User: The target is the bacterial chemotaxis protein CheW: MNDKIARYMLFNCGERRYAVDVEAVDEISEMLAEHLIPDSPRFLRGVVNIHGKIAALLDLSMYLGTGQVKNGRNLLLLKIPETCLALIVTQMERIIFDDDIIASDPGSSEFEKAVLTLADGRVSLLELNSLVLSIEKALAL

The starting minibinder is: MTFEEIIEKAKENGIDISEMTPVEFIRFAKKEVGEDSKELAEVLKEYFKEVDKDMSYSNFFLALVLSGIDQEVYEEFFQ

Folding the sequences together gives this model.
């Protein structure tokens, strides 16, 4: 009964379902007070202090052009080497395991590593390294 | 360690810092300078002078945050 390995953490940004590797999750917290940055890119509108760690706050829906997360309920602090980035999350869902995945198809963009088919629908698996690199380049513009 | 020495270090590794994103430079400088917060802040101040006509202060601040700069470095940088 201990032969299953947690693979992904599922969450929503707006009406879109996303997944990240569980190893890329540092901390999940309730929405905290954000410090807005004037004249910042709209998708990276401020910073948040999550228990002493300051992170840039990404609106994934805005960055990907699928909308805006208006009433995020959670912050997902990512665990990426030398990167302090948190996502605004509409709703955290659940952890899934290998045998929860019915099918895996190639992603449709550099930010989508795969599309996973689960019993209850499909979810977009994020390519976090590509996402971070893209954000870094966008700050230089 | 000075901004110019950081440039030479990058060049020795085959890297042109003009082709780095600000976040890439900030991380490289963090690695090369190490734990001396005043020294790192000085390097980053010199770097910002070189890029400030092409990059807003707000975007540079976000680049510092994204790079995981320690609070002590922020305090030295914004003095």
């Amino acid at each position: 009964m201990n032969d299953k390995i947690a693979r992904y953490m599922l969450f929503n940004c707006g009406e879109r379902r996303y997944a990240v590797d569980v190893e890329a999750v540092d901390e999940i917290s309730e929405m905290l007070a954000e410090h807005l940055i004037p004249d910042s890119p709209r998708f990276l509108r401020g910073v948040v202090n999550i228990h002493g760690k300051i992170a840039a706050l990404l609106d994934l829906s805005m960055y990907l052009g699928t909308g805006q997360v208006k009433n995020g309920r959670n912050l997902l602090l990512l665990k990426i080497p030398e990167t302090c980035l948190a996502l605004i999350v509409t709703q955290m869902e659940r952890i899934i395991f290998d045998d929860d995945i019915i099918a895996s198809d190639p992603g449709s963009s550099e930010f989508e590593k795969a599309v996973l088919t689960l019993a209850d629908g499909r979810v977009s698996l994020l390519e976090l390294n590509s996402l971070v690199l893209s954000i870094e380049k966008a700050l230089a513009l | 360690m000075t901004f110019e020495e950081i440039i030479e270090k990058a060049k020795e590794n085959g890297i042109d810092i003009s082709e780095m994103t600000p976040v890439e430079f900030i991380r490289f400088a963090k690695k090369e300078v190490g734990e001396d917060s005043k020294e790192l802040a000085e390097v980053l101040k010199e770097y910002f002078k070189e890029v400030d006509k092409d990059m807003s202060y707000s975007n540079f601040f976000l680049a510092l945050v994204l790079s995981g700069i320690d609070q002590e470095v922020y305090e030295e940088f914004f003095q």

Expert: All structures and outcomes here are computed rather than measured, with effects on binding judged from how the predicted complexes score.

User: What does F61M/L66A do to the binder?

Expert: The modelled interface deteriorates sharply, and the mutant has no reliable placement. Both positions lie on the binder's fourth helix. F61 rests against target I37, while L66 contacts target T83 and L85 and forms a backbone hydrogen bond with C84. Losing an aromatic ring and shortening a leucine probably sacrifices hydrophobic contact, though the effects cannot be separated.

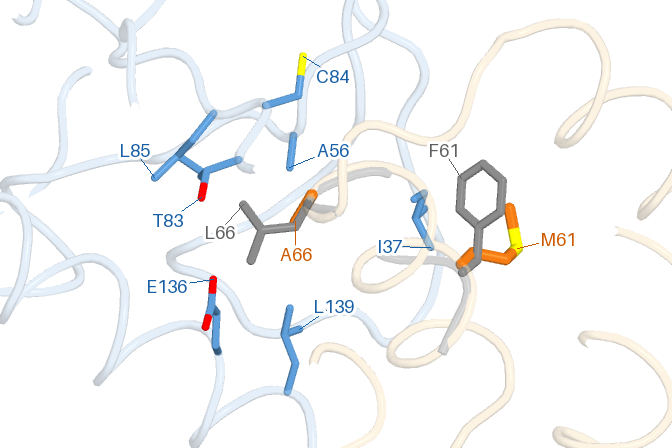
F61M and L66A near target I37, T83, C84 and L85, with old side chains gray, new ones orange and target residues blue. The close-ups each come from a single predicted structure, whose polar contacts are dashed; the discussion ignores those that don't recur across predictions.

User: How about R27Y/L62E?

Expert: It comes out far behind in the prediction, without a dependable pose. R27, on the binder's second helix, hydrogen-bonds to target T83 and the E82 backbone and forms a salt bridge with E136. Binder L62 sits against target S40, L44 and L139. Tyrosine removes a complementary charge and glutamate brings one into greasy surroundings, so either could be costly.

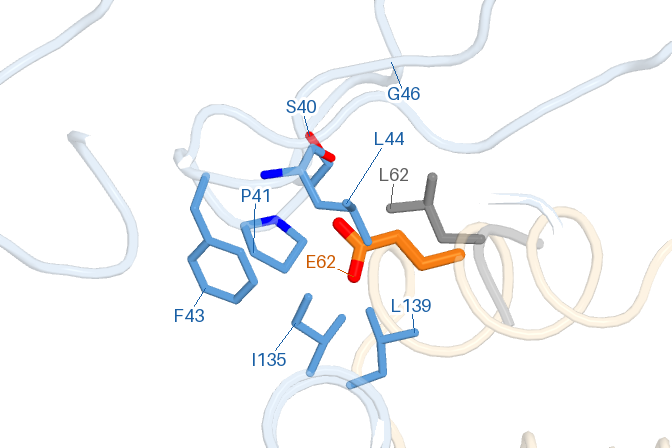
L62E, laid onto the earlier pose, near target S40, L44 and L139.

User: And P22K/R27M?

Expert: This mutant falls far behind too, with no trustworthy model of the complex. Binder P22, early in the second helix, touches target A140, and lysine replaces its compact ring with a flexible, charged chain. Methionine at 27 is long but cannot reproduce arginine's salt bridge to target E136.

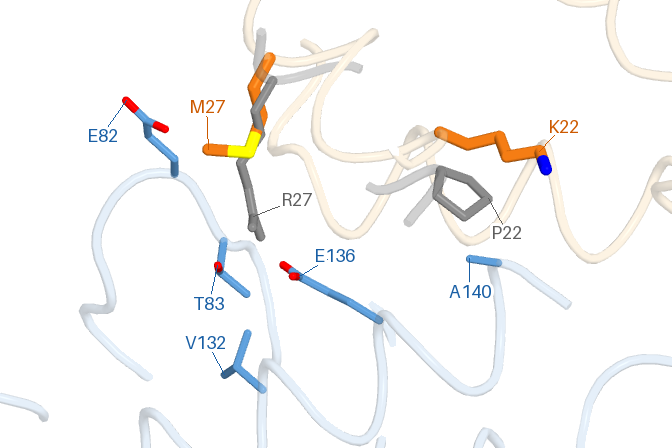
P22K and R27M near target E82, T83, E136 and A140.

User: What happens with D54E/L62E?

Expert: The modelled interface deteriorates severely, leaving the docking uncertain. D54, on the binder's third helix, only grazes target A140 and L141, and glutamate keeps its charge. L62E is the likelier culprit: it appears in another unsuccessful pairing, and burying a carboxylate beside the target's leucines is generally unfavorable.

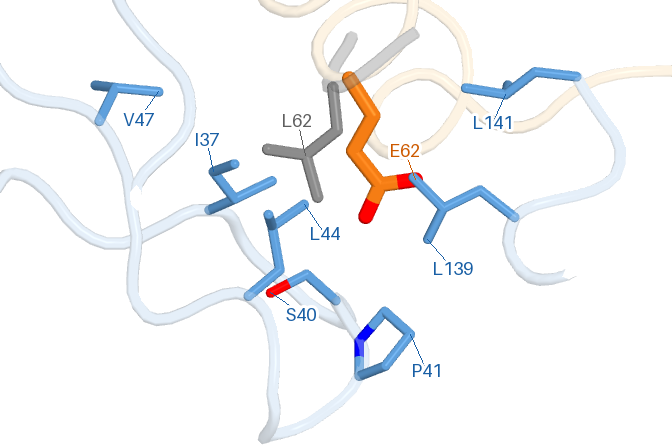
L62E near target S40, L44 and L139.

User: What about L62F/Y74F?

Expert: It comes out ahead in the prediction and becomes the incumbent. Binder F62 keeps leucine's partners and also reaches target I37, P41, G46, V47 and A56. Binder S58 shifts its hydrogen bond from the target's P38 backbone to that of D39. Position 74, on the fifth helix, makes no lasting contact with either residue. Broader hydrophobic coverage is a plausible explanation, but Y74F may contribute.

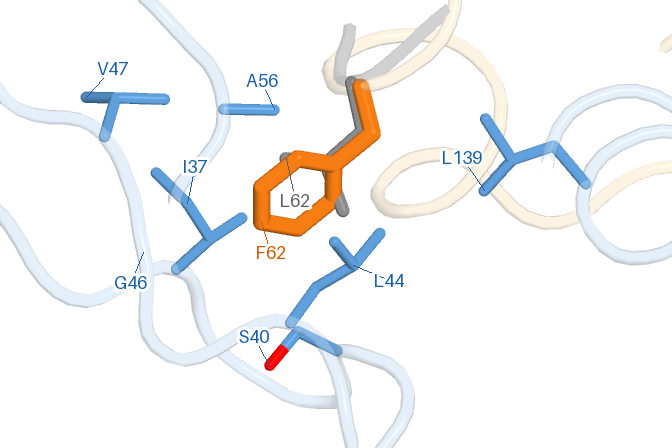
L62F among target I37, S40, L44, G46, V47, A56 and L139.

User: How does K31R/G68N compare with that incumbent?

Expert: The prediction puts it behind. Arginine at 31, on the binder's second helix, preserves lysine's salt bridge to target E82. In the loop after the fourth helix, N68 presses against target C84, which glycine only brushes, and binder L66 gains contact with target E136. The added contacts do not explain the decline; perhaps the loop needs glycine's backbone freedom.

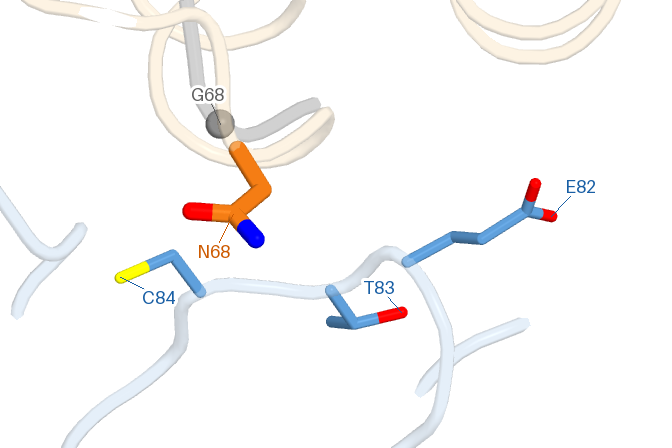
G68N beside target E82, T83 and C84.

User: What does V23E/L66N give?

Expert: A large deterioration of the modelled interface, with no convincing pose. Binder V23 lies against target E136, so glutamate there could be repelled. Asparagine at 66 puts a polar amide where leucine meets target T83 and L85. Both mutations remove nonpolar surface, and either may be responsible.

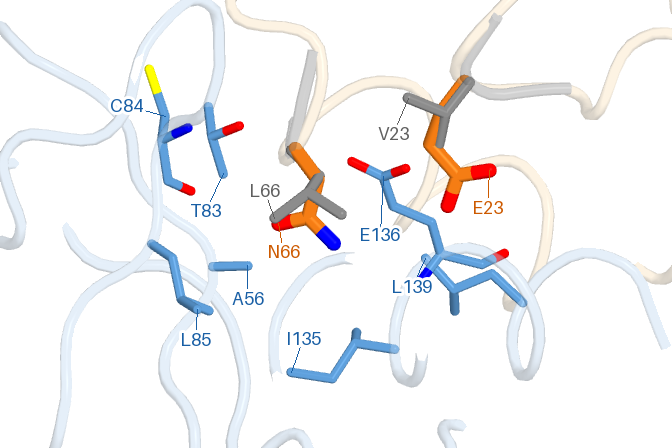
V23E and L66N, laid onto the earlier pose, near target T83, L85 and E136.

User: And M55V/F62L?

Expert: The modelled interface improves, making this the new incumbent, with Y74F retained. Binder loop residue 55 moves its contact from target L139 to A140, and the restored L62 touches L139 but gives up phenylalanine's wider reach. Binder S56 gains a backbone hydrogen bond with target L141, the terminal residue. Binder N59 gains contact with target P41 but loses its bond to the L139 backbone, and S58 returns to target P38. A better fit against the target's end may outweigh the smaller footprint at 62.

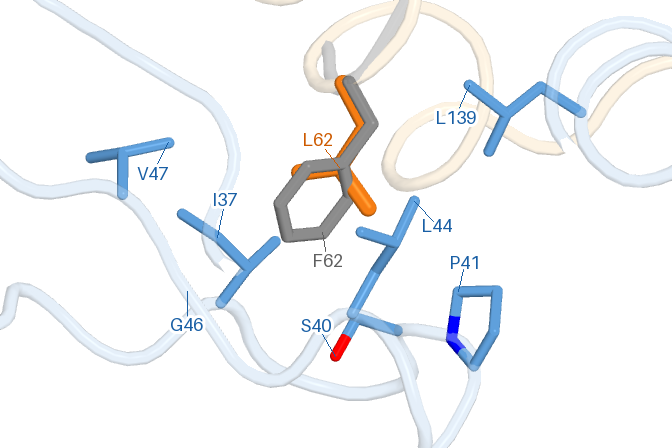
F62L near target I37, S40, L44 and L139.

User: What about F61W/A63P?

Expert: It lands far behind in the prediction and cannot be placed with confidence. Tryptophan may be too bulky where binder F61 meets target I37. Binder A63 hardly reaches target L139, but proline there removes a backbone hydrogen-bond donor and could distort the fourth helix.

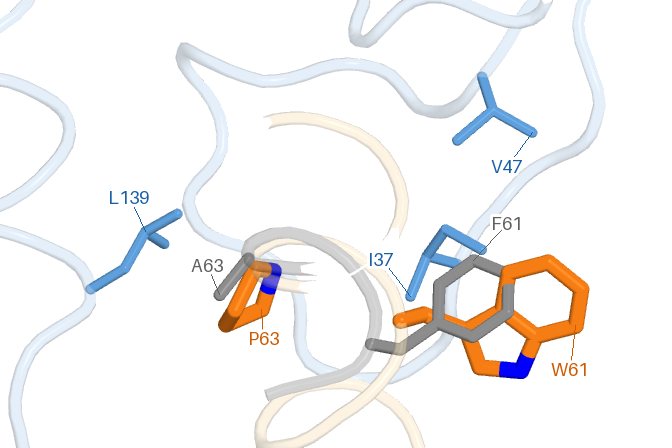
F61W and A63P near target I37, V47 and L139.

User: How does D54Y/G68W fare?

Expert: The modelled interface deteriorates greatly. Binder Y54 remains as peripheral to target A140 and L141 as aspartate, while W68 leans on target E82 and C84. Binder S56 and N59 both lose the hydrogen bonds they make to the target's L141 backbone in the incumbent. Bulk at 68 may nudge the binder out of position, though D54Y is closer to the lost bonds.

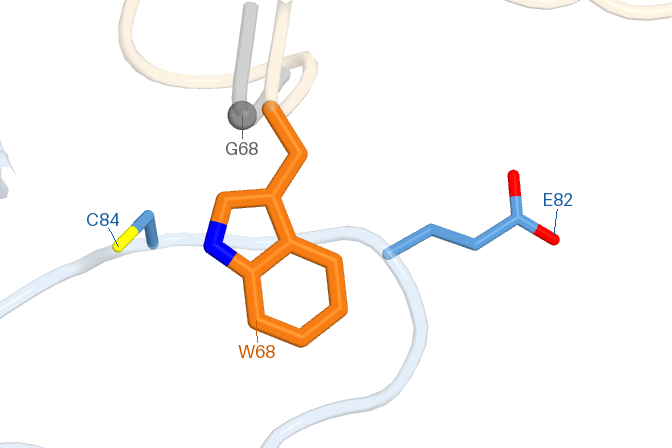
G68W beside target E82 and C84.

User: What is the result of F48Q/S67A?

Expert: This mutant comes out ahead in the prediction and takes over as incumbent. Position 48, on the binder's third helix, has no persistent target contact before or after, and A67 skims target E82 just as serine does. The only new feature, binder E24 approaching target E136, pairs like charges, so contacts do not explain the gain. Alanine's preference for helices might help.

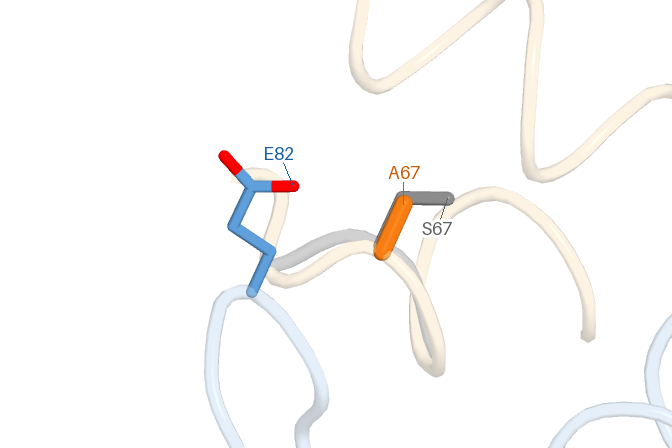
S67A beside target E82.

User: And G68N/Q71E?

Expert: It comes out behind in the prediction. Binder N68 contacts target T83 and C84, L66 gains target E136, and E71, on the fifth helix, just reaches target G52. However, binder S56 and N59 lose their bonds to target L141. G68N has now declined with different partners, suggesting that glycine suits this loop.

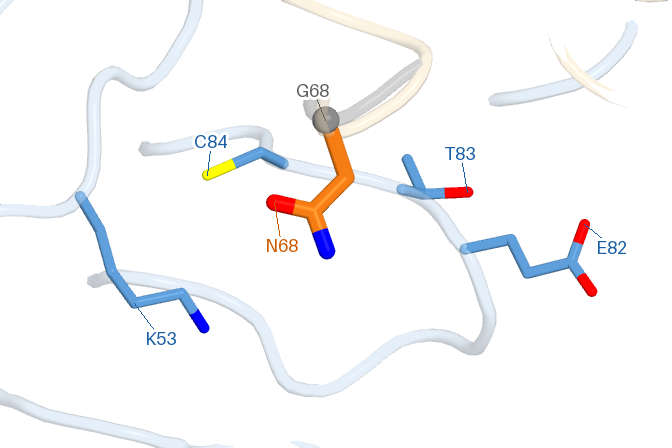
G68N near target K53, E82, T83 and C84.

User: What does R27Y/V55L do?

Expert: The modelled interface deteriorates markedly. Binder Y27 retains hydrogen bonds to target E82 and T83, but the E136 salt bridge becomes a hydrogen bond, and binder E24 moves away from E136. Binder L55 still touches target A140, yet S56 and N59 lose target L141, with N59 bonding to the L139 backbone instead. The missing charge, the larger loop residue or both could be at fault.

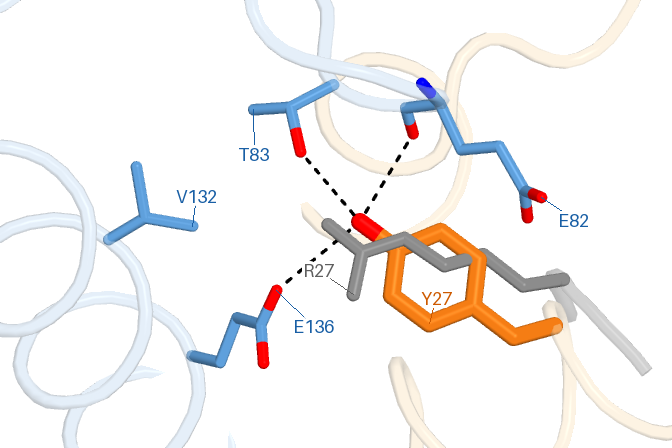
R27Y near target E82, T83, V132 and E136.

User: How about I7L/A63S?

Expert: The prediction is essentially unchanged, so the incumbent stays. Position 7, on the binder's first helix, makes no regular target contact, and S63 is as marginal to target L139 as alanine. These modest substitutions seem to be tolerated outside the main contact surface.

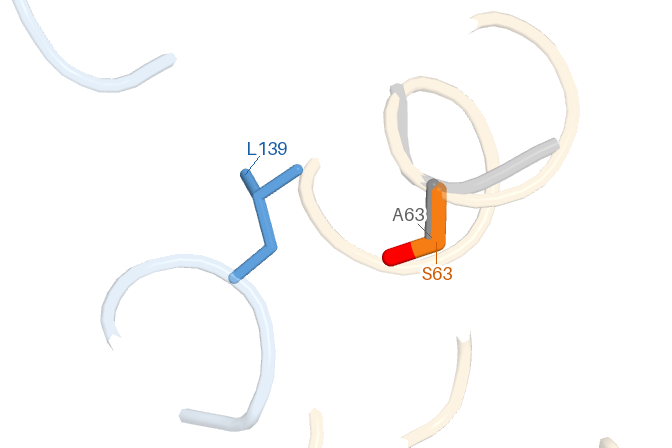
A63S beside target L139.

User: And V65A/Q71E?

Expert: It comes out level, and neither mutation is kept. Binder V65, on the fourth helix, covers target strand residues V47, I54, A55 and A56, whereas alanine keeps only I54 and A56. Neighboring binder residues may compensate: F61 picks up target V47, L62 reaches I37, L66 reaches I135, and E71 meets I54.

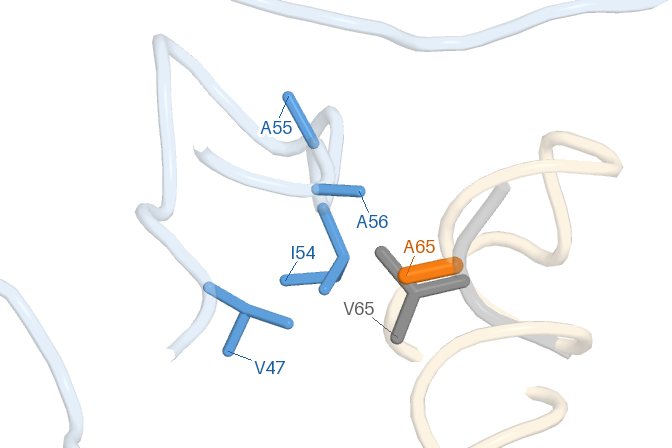
V65A against target V47, I54, A55 and A56.

User: What about D54E/Q71E?

Expert: The modelled interface holds steady, as does the incumbent. Binder E54 only skirts target A140 and L141, and E71 finds no consistent partner. This tolerance supports the inference that L62E drives the earlier D54E/L62E decline.

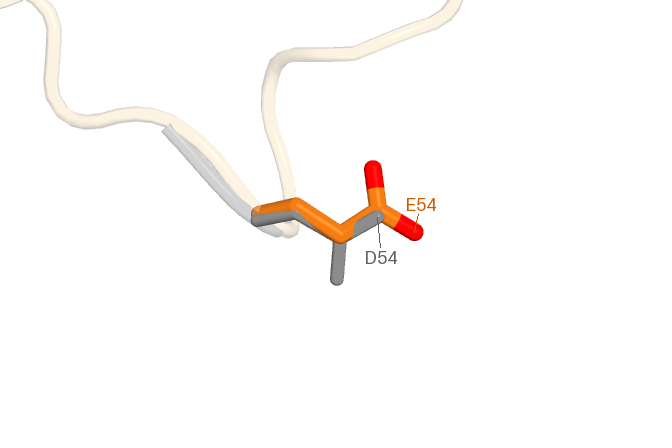
D54E, with no target residue close enough to be drawn.

User: How does S58R/L62H do?

Expert: It falls behind in the prediction. At binder position 58, on the fourth helix, serine's hydrogen bond to the target's P38 backbone gives way to arginine's salt bridge with D39. Binder H62 keeps target L44 and L139 but trades S40 for I37, and F61 gains target V47. Histidine's polarity may suit this hydrophobic patch poorly, or an exposed salt bridge may not replace the serine bond.

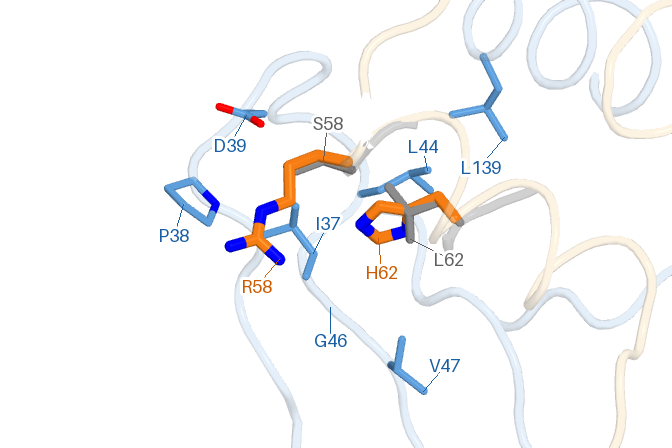
S58R and L62H near target I37, P38, D39, L44 and L139.

User: What happens with V55A/S56W?

Expert: The modelled interface deteriorates substantially. Binder A55 no longer holds target A140, and W56 makes only glancing contact with target L141, losing the backbone hydrogen bond. Binder S58 switches from target P38 to D39. Shrinking one loop residue while enlarging its neighbor probably spoils the fit against the target's end.

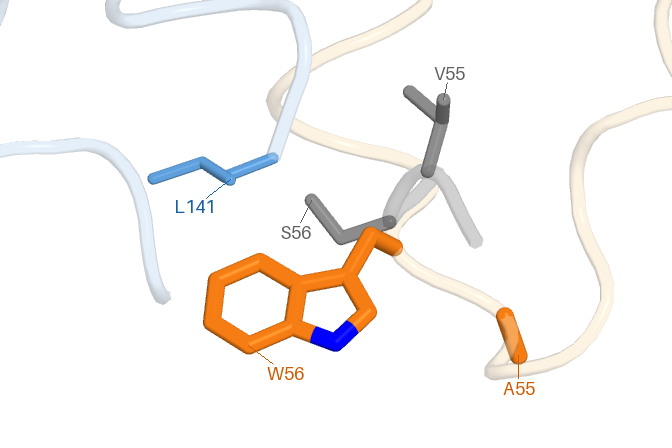
V55A and S56W near target L141, with the old binder laid onto the new pose.

User: Which design is best overall?

Expert: The incumbent carrying F48Q/M55V/S67A/Y74F comes out far ahead of the start, with a confidently predicted interface. Its sequence is: MTFEEIIEKAKENGIDISEMTPVEFIRFAKKEVGEDSKELAEVLKEYQKEVDKDVSYSNFFLALVLAGIDQEVFEEFFQ

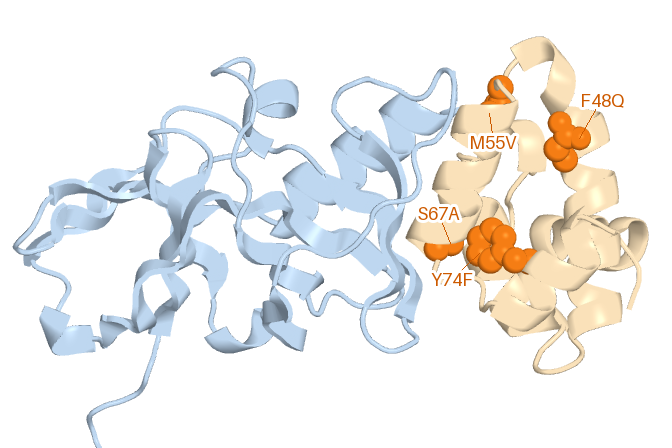
The final complex, with the target pale blue, the binder pale orange and side chains that differ from the start as orange spheres.

User: What does this target want from a binder?

Expert: The predictions favor a largely hydrophobic fourth helix: F61 against target I37, leucine or phenylalanine at 62 against L44 and L139, valine or alanine at 65 against I54 and A56, and L66 against T83 and L85. Mutants with glutamate or histidine at 62, alanine or asparagine at 66, or a replacement for F61 all fall behind.

On the binder's second helix, they favor positive charge, with R27 facing target E82 and E136 and K31 facing E82, alongside compact, nonpolar P22 and V23 against target A140 and E136. Every mutant lacking R27 falls far behind.

At the target's end, they favor binder V55 against A140, with S56 and N59 hydrogen-bonding to the L141 backbone, while binder S58 bonds to the P38 backbone. They disfavor tryptophan at 56, proline within the fourth helix and enlarging G68. Because mutations come in pairs, these individual preferences remain inferences, and extra contacts alone do not ensure better predicted binding.